A pocket lined with aromatic rings and rimmed by polar loops poses a chemical problem: a binder must cover greasy surface while finding partners for the hydrogen-bonding groups it takes away from water. The pocket here belongs to a peptidyl-prolyl cis-trans isomerase, and the binder is a helical miniprotein of 94 residues. All structures and changes in binding described here are computed, not measured.

Target sequence: MPSGVVVQTLTKGTGPSPKASDSVKVHYRGTLTDGKEFDSSYKRGQPISFPLNRVIPCWTEGVQKMQVGGKAKLTCPAATAYGANGVPGTIPPNATLNFEVELLGIGG

Starting binder: MTLKEAMDKLIELYKKEKKEGASHASKDFTFLAYLLAIKEKGKDSDEEIISELVYSFENNQGMSREDVIELLEDMKKEFGEYAEAFDVFIEALR

The predicted pose of the binder on its target:
């Protein structure tokens, strides 16, 4: 992808792929390149829903490549995520992020 | 309310949202996290804050000033308790 986002299919879903205008329901885990986890919906015990145009660009682009019922690893260059700012104490400046995403559904 | 006061108020929102488990995939959380990062860099003049914010969104999110204003208008509706602080940023971005 021109953005540098990489989508690695782990489980191919059987359902439709979302569009940027859709909301999606996911479980996900976010890790730094050294494997340190910075975020997880699994730890919160609930999946989470987003409008796909209200997430970081890595997700907007990458989740559209998934099918409902599928699981993928997204590799997010910093420019598609938190860039030079990072998230103080959590995500360092210019960090590449890995997300493991389960796409559970489309729609609100 | 000054821009610096608005920034500090929205950093309060950042802390609340982070404690409540806000998703790091969220664009809303991205905006709040950028404010904390800007403050920790010691940027506290209006020009420095706005310049850093605009640069960050243009380069990392592909968003114009108008796009950022639209995001903040939406966040203001969601976080009505913080509406005054959002308005300060919206006006400064115009």
């Amino acid at each position: 992808m021109p953005s540098g986002v990489v989508v690695q299919t782990l489980t191919k879903g059987t359902g439709p792929s979302p569009k940027a205008s859709d909301s999606v329901k996911v479980h996900y885990r976010g890790t730094l390149t050294d494997g340190k986890e910075f975020d997880s919906s699994y730890k919160r015990g609930q999946p989470i829903s987003f409008p796909l145009n209200r997430v970081i660009p890595c997700w907007t682009e990458g989740v559209q490549k998934m099918q409902v019922g599928g699981k993928a690893k997204l590799t997010c260059p910093a420019a598609t995520a938190y860039g030079a700012n990072g998230v103080p104490g959590t995500i360092p400046p210019n960090a590449t992020l890995n997300f493991e995403v389960e796409l559970l559904g489309i729609g609100g | 309310m000054t821009l610096k006061e608005a920034m500090d108020k929205l950093i309060e929102l950042y802390k609340k949202e982070k404690k409540e488990g806000a998703s790091h995939a969220s664009k809303d959380f991205t905006f709040l996290a950028y404010l904390l990062a800007i403050k920790e860099k010691g940027k506290d003049s209006d020009e420095e804050i706005i310049s850093e914010l605009v640069y960050s969104f243009e380069n990392n999110q592909g968003m114009s000033r108008e796009d950022v204003i639209e995001l903040l208008e939406d966040m203001k509706k969601e976080f009505g308790e913080y509406a005054e602080a959002f308005d300060v940023f919206i006006e400064a971005l115009r």

At the outset, a binder loop carrying Ser23, His24 and Ala25 reaches into the pocket, toward target Tyr28, Asp39 and Trp59. The binder's helices meet target Arg54 and the loop running from target Tyr82 to Thr90. Each step makes two swaps in the current lead, meaning the best binder so far.

In the first step, p.Thr30Val with p.Glu52Phe likely favors complex formation. Val30, in the binder's second helix, gives up threonine's hydrogen bond to target Tyr82 but still rests against it. In the third helix, Phe52 reaches target Asn85, where glutamate had no steady contact. Binder Asn60 gains a hydrogen bond to the backbone of target Ala79, while Lys41 loses one to target Asn85. Added nonpolar packing may outweigh the lost bonds. Both swaps are carried forward.

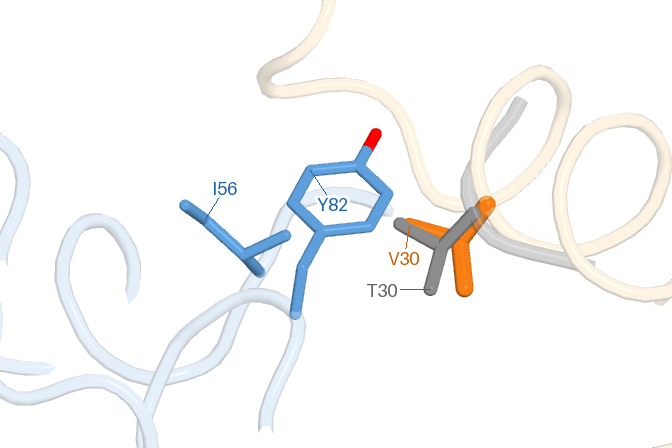
The swap p.Thr30Val beside target Ile56 and Tyr82, with the old side chain gray, the new one orange and target residues blue. Here and below, any dashes link polar atoms that lie close in one sampled model; the description keeps to bonds found in a majority of the models.

Against the current lead, p.Val30Thr with p.Ala37Leu is predicted to bind far more weakly. No reliable bound arrangement emerges, so new contacts cannot be read. The starting binder accommodated Thr30, which casts suspicion on Leu37: it may be too bulky where alanine only grazed target Pro88.

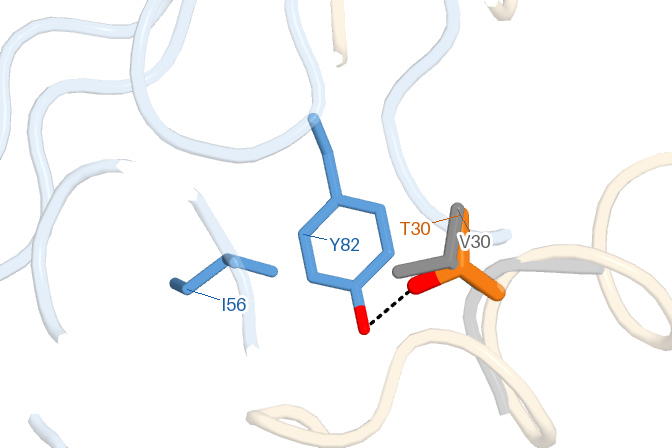
The swap p.Val30Thr with target Ile56 and Tyr82.

For the binder carrying p.Ala25Gly and p.Leu36Ala, modelled association is disfavored relative to the current lead. Gly25 keeps the backbone hydrogen bond to target Ile56, but lacks the methyl group that touched target Trp59. Ala36 still meets target Pro88, with a smaller side chain. Both swaps remove hydrophobic surface, and glycine may also loosen the loop.

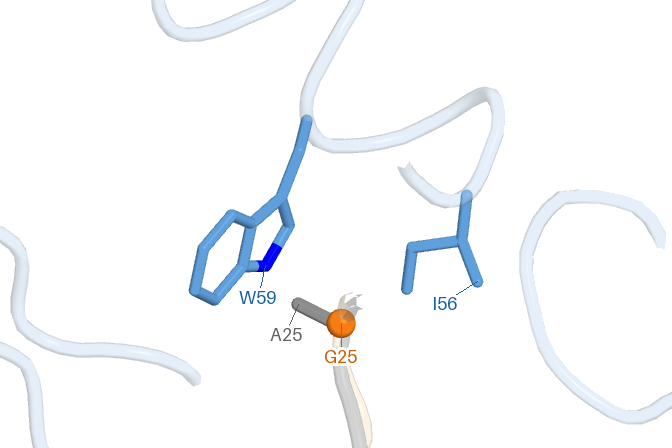
The swap p.Ala25Gly with target Ile56 and Trp59.

The computed verdict on p.His24Pro with p.Val30Thr is much worsened binding. The model cannot place this variant with confidence. Binder His24 had lain against target Phe38 and Asp39, bonding to Asp39 through its side chain and to Asp39 and Tyr82 through its backbone. Proline has no backbone NH and restricts the loop's shape, a plausible cause, although Thr30 may contribute.

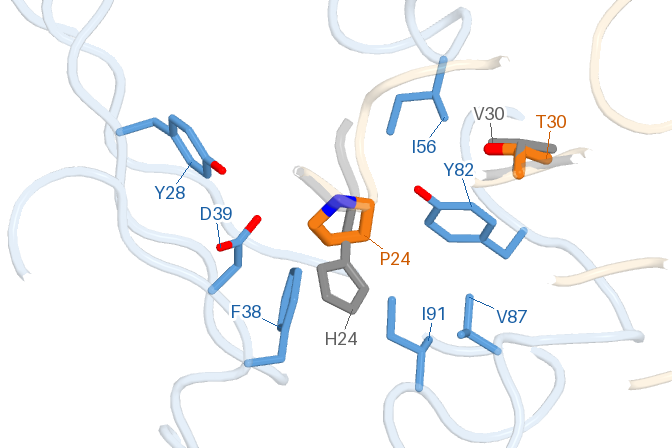
The swaps p.His24Pro and p.Val30Thr among target Tyr28, Phe38, Asp39, Ile56, Tyr82, Val87 and Ile91.

The next step tests p.Ala25Val with p.Asp74Glu, which is predicted to help binding. Where alanine packed only against target Trp59, branched Val25 also reaches target Tyr28, Phe50, Val55 and Phe99, and it keeps the backbone bond to Ile56. Glu74, in the fourth helix, scarcely touches target Arg54, with which aspartate formed a salt bridge. Better filling of the pocket is the likelier explanation, though it is not tested alone. This variant becomes the current lead.

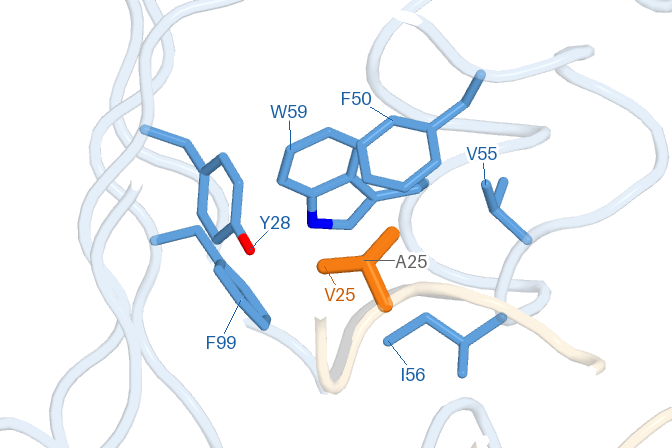
The swap p.Ala25Val among target Tyr28, Phe50, Val55, Ile56, Trp59 and Phe99.

Together, p.His24Phe and p.Ser56Asn likely leave complex formation about unaffected. Phe24 loses the side-chain hydrogen bond to target Asp39, keeps the backbone bonds, and extends its packing to target Tyr82, Val87, Thr90 and Ile91. Binder Asn56 bonds to target Asn85 as serine did. Extra packing may simply offset the lost polar contact, and neither swap is kept.

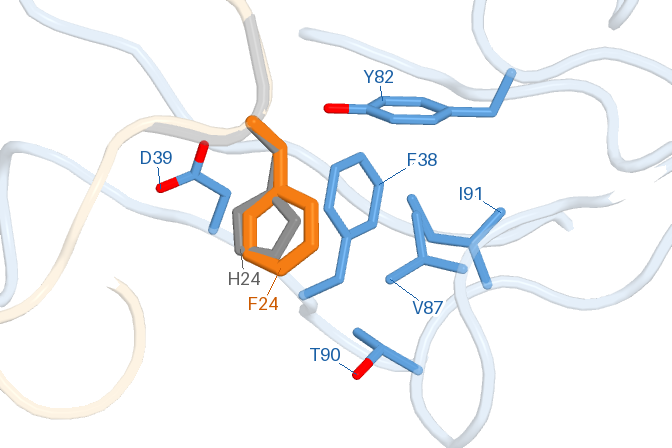
The swap p.His24Phe with target Phe38, Asp39, Tyr82, Val87, Thr90 and Ile91.

Compared with the current lead, p.Ala33Glu with p.Ala37Gly gives far weaker predicted binding. Glu33 retains alanine's contact with target Val87 and adds packing and a hydrogen bond to target Tyr82. Gly37 remains marginal to target Pro88, and binder Asn60 loses its bond to target Ala79. A new hydrogen bond may not repay the cost of partly burying a charge, and glycine tends to destabilize a helix.

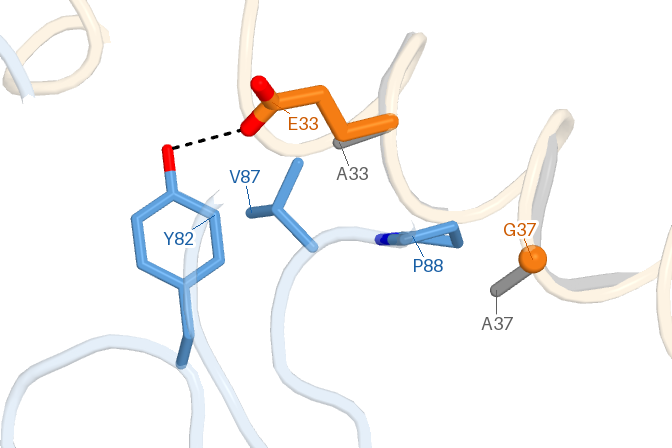
The swaps p.Ala33Glu and p.Ala37Gly with target Tyr82, Val87 and Pro88.

With p.Asp28Lys and p.Glu40Gln, computed association is favored over that of the current lead. Binder Asp28 had a salt bridge to target Arg54, whereas Lys28 has no steady partner, and binder Glu74 now forms a bridge to that arginine. Gln40 lies against target Pro88 as glutamate did, but without a charge. One well-placed acid may be enough for the arginine, and a neutral amide may suit the proline better. Both swaps join the current lead.

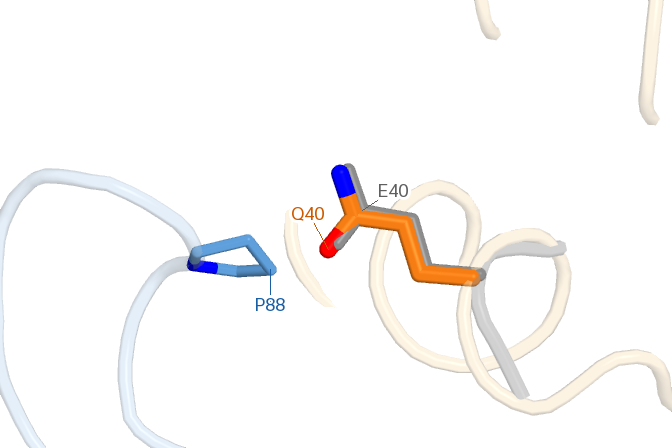
The swap p.Glu40Gln beside target Pro88.

For p.Ser26Glu with p.Asn60Asp, the predicted verdict is sharply worsened binding. Binder Ser26 only brushed target Phe50, Arg54, Val55 and Tyr82, while Glu26 presses against Phe50, an aromatic ring that offers little to a carboxylate. Asp60 loses asparagine's bond to the backbone of target Ala79, as expected when an amide donor gives way to an acceptor. Either acid could be costly.

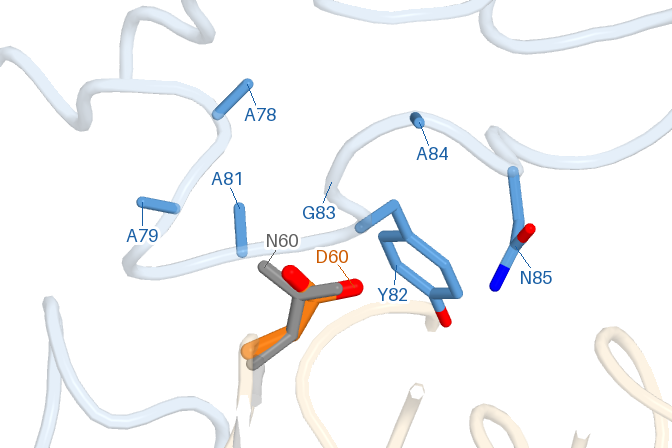
The swap p.Asn60Asp beside target Ala78, Ala79 and Ala81 through Asn85.

Another step pairs p.His24Phe with p.Phe79Tyr, which neither clearly helps nor hurts modelled binding. Phe24 again trades a hydrogen bond to target Asp39 for wider packing. Binder position 79 has no steady target contact with either ring, while binder Tyr14 settles against target Val87. Histidine and phenylalanine look roughly interchangeable at position 24, and the current lead stands.

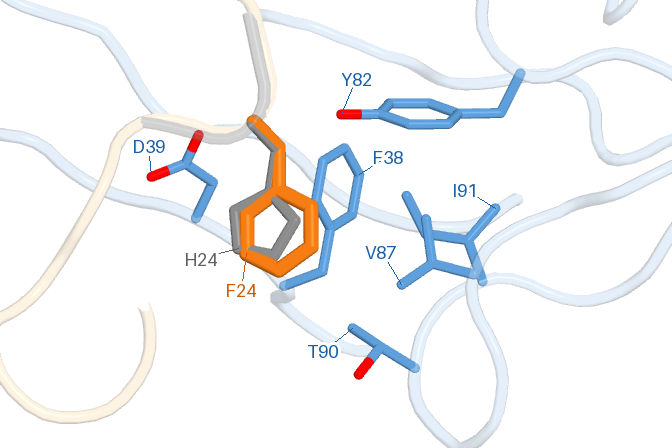
The swap p.His24Phe among target Phe38, Asp39, Tyr82, Val87, Thr90 and Ile91.

Combining p.Tyr14Arg with p.His24Phe likely disfavors complex formation strongly. Phe24 makes the same contacts as in its earlier, neutral pairings, so suspicion falls on Arg14 in the first helix. Both old and new side chains there barely reach target Val87, and binder Leu71 loses contact with target Arg54. These small changes hardly explain the drop; the tyrosine may support the binder's own fold.

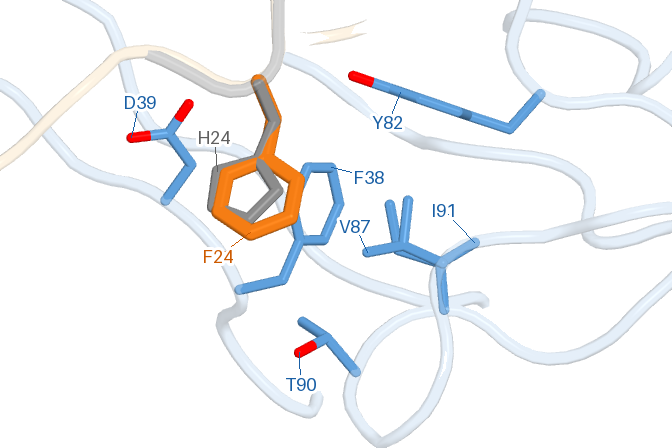
Target Phe38, Asp39, Tyr82, Val87, Thr90 and Ile91 around the swap p.His24Phe.

Set against the current lead, p.Tyr34Leu with p.Ser56Leu is far weaker in predicted binding. Both leucines pack against target Asn85, which binder Tyr34 only skimmed and to which binder Ser56 made a hydrogen bond. Binder Tyr14 and Ala37 gain packing, but Phe52, Asn60 and Leu71 lose their target contacts. Serine and asparagine both sustain the bond from position 56, so leaving the target's amide without that partner may be part of the cost.

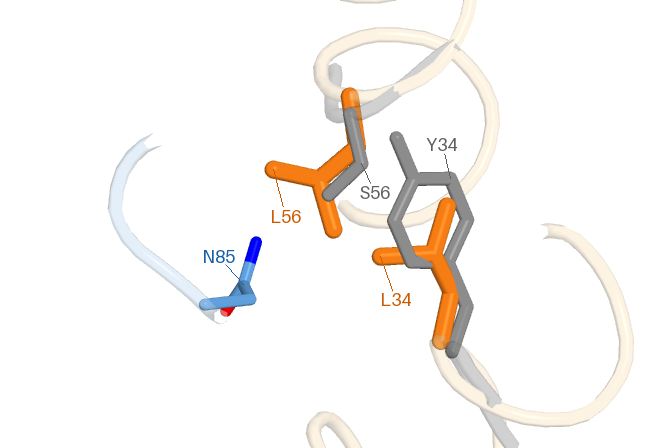
The swaps p.Ser56Leu and p.Tyr34Leu around target Asn85.

For the binder carrying p.Tyr14Arg and p.Ser26Glu, modelled association is heavily disfavored relative to the current lead. Arg14 remains peripheral to target Val87. Glu26 again lies against target Phe50, and binder Ser23 loses its contact with that ring, which suggests crowding. Each swap has already appeared in an unfavorable pair, so their effects cannot be separated.

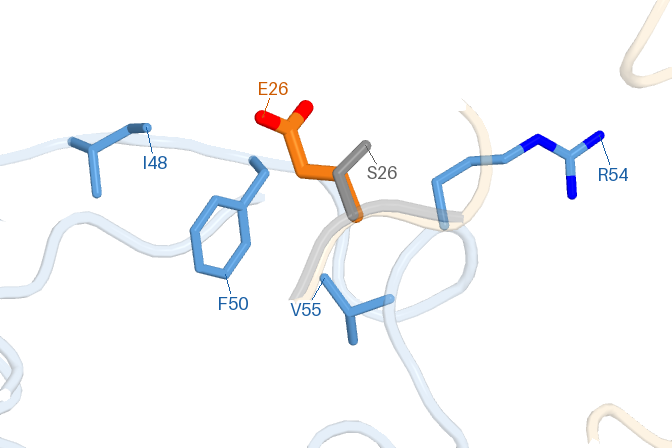
The swap p.Ser26Glu with target Ile48, Phe50, Arg54 and Val55.

The computed verdict on p.Ser26Glu with p.Leu36Lys is worsened binding, by a smaller margin than in the previous step. Lys36 preserves leucine's contact with target Pro88, presumably through its hydrocarbon stem. Glu26 meets target Phe50, and binder His24 loses its side-chain bond to target Asp39, hinting that the pocket loop is disturbed.

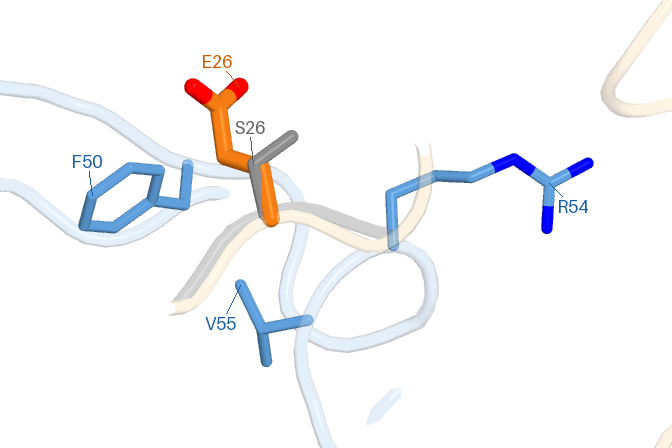
The swap p.Ser26Glu with target Phe50, Arg54 and Val55.

A further step tests p.Ser26Glu with p.Lys77Glu, which is predicted to hurt binding greatly. Binder position 77 makes no steady target contact before or after, while Glu26 once more abuts target Phe50. An indirect effect of the charge reversal remains possible, but four unfavorable pairings suggest that glutamate fits poorly in the serine's place.

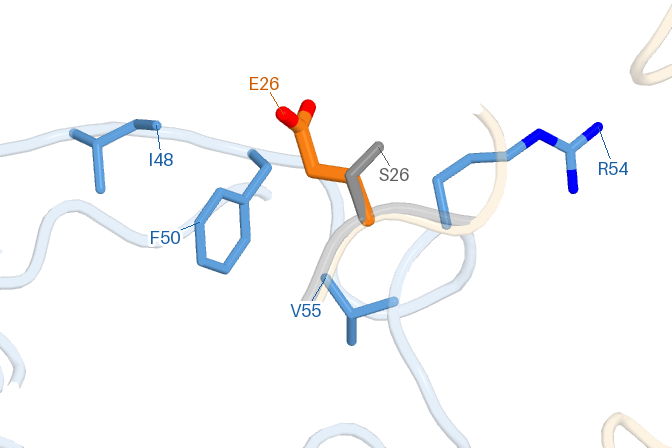
Target Ile48, Phe50, Arg54 and Val55 around the swap p.Ser26Glu.

Introducing p.Gln61Leu with p.Glu74Leu likely disfavors complex formation severely. The variant yields no dependable model of the complex. Binder Gln61 had bonded to the backbone of target Ala81, and binder Glu74 had paired with target Arg54. Leucine can do neither, so the pair plausibly removes two polar anchors at once.

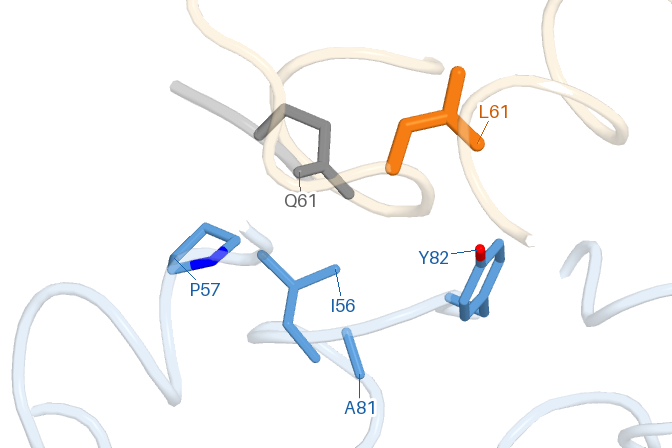
The swap p.Gln61Leu, laid onto the earlier design's pose, with target Ile56, Pro57, Ala81 and Tyr82.

Relative to the current lead, p.Val25Leu with p.Glu74Leu is expected to bind far more weakly. Leu25 still lies among the pocket's aromatic rings, but loses valine's backbone bond to target Ile56 and its contact with Val55. Leu74 cannot form the salt bridge to target Arg54, and binder Ser23, Asn60 and Leu71 also lose contacts. The longer side chain at position 25 may prop the loop out of place, though the missing acid could matter too.

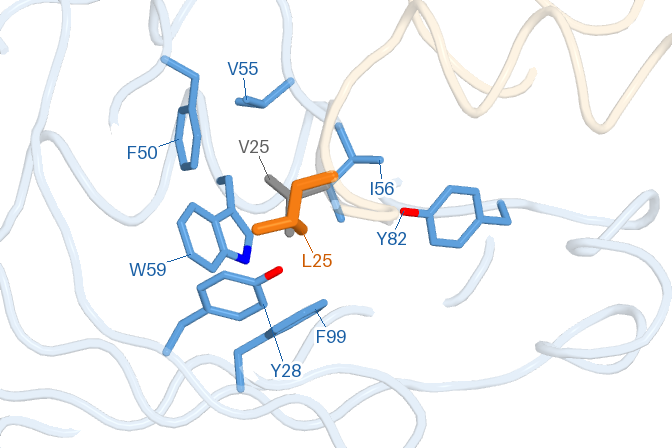
The swap p.Val25Leu among target Tyr28, Phe50, Val55, Ile56, Trp59, Tyr82 and Phe99.

For the binder carrying p.Phe29Leu and p.Phe52Met, predicted association falls far below that of the current lead. Met52 hardly reaches target Asn85, against which phenylalanine packed. Position 29 has only glancing contact with target Tyr82 either way. Binder His24 gains contact with target Val87 but loses its packing and side-chain bond to Asp39, while binder Tyr34 and Ala37 gain packing. The two rings may help hold the binder's interface in shape.

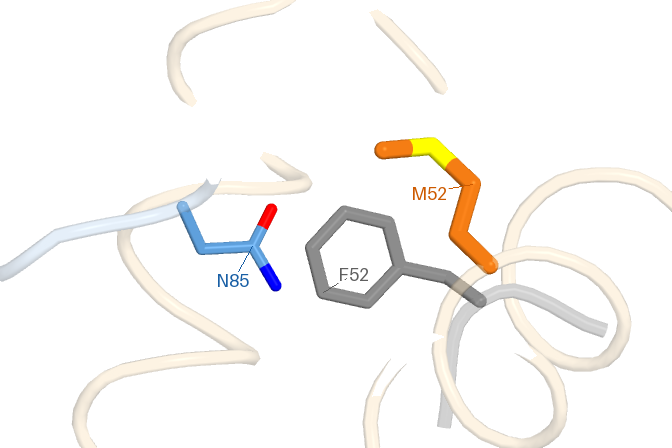
The swap p.Phe52Met beside target Asn85.

The best design overall is therefore the lead established in the eighth step, which is predicted to bind far better than the start, with a confidently modelled interface. It carries p.Ala25Val, p.Asp28Lys, p.Thr30Val, p.Glu40Gln, p.Glu52Phe and p.Asp74Glu.

Final binder: MTLKEAMDKLIELYKKEKKEGASHVSKKFVFLAYLLAIKQKGKDSDEEIISFLVYSFENNQGMSREDVIELLEEMKKEFGEYAEAFDVFIEALR

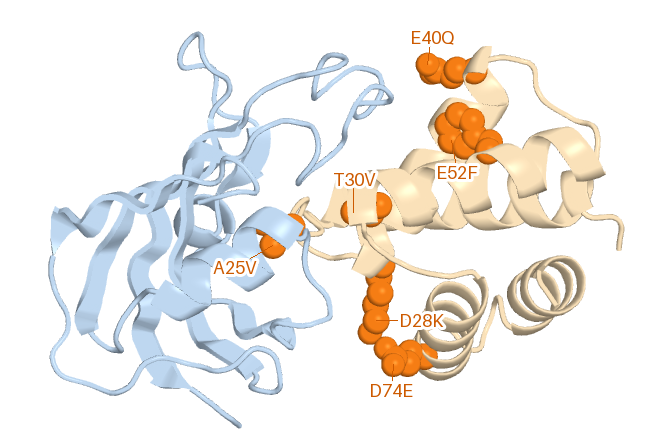
The whole final complex, with the target pale blue, the binder pale orange and side chains that differ from the start as orange spheres.

Because every swap comes in a pair, preferences at single positions remain inferences. In the pocket, the predictions favor a compact branched side chain, valine, at binder position 25, with its backbone bonded to target Ile56. Beside it they favor histidine or phenylalanine at 24 and a small serine at 26, with binder Ser23 and Lys27 bonding to target Tyr28 and the Arg54–Val55 backbone.

Along the target's Tyr82 loop, the predictions favor nonpolar binder residues: Val30, Ala33, Leu36, a small Ala37 and an aromatic Phe52. Around these they favor neutral polar groups, with binder Gln40 at target Pro88, serine or asparagine at 56 for target Asn85, and amides at 60 and 61 for the target backbone. An acid at binder position 74 serves target Arg54, and one at 28 appears dispensable.

The predictions weigh against proline at binder position 24, glycine or leucine at 25 and 37, acids at 26, 33 and 60, and leucine in place of the polar anchors at 56, 61 and 74. They also favor keeping the binder's aromatic rings at 14, 29 and 34, even though these make little contact with the target.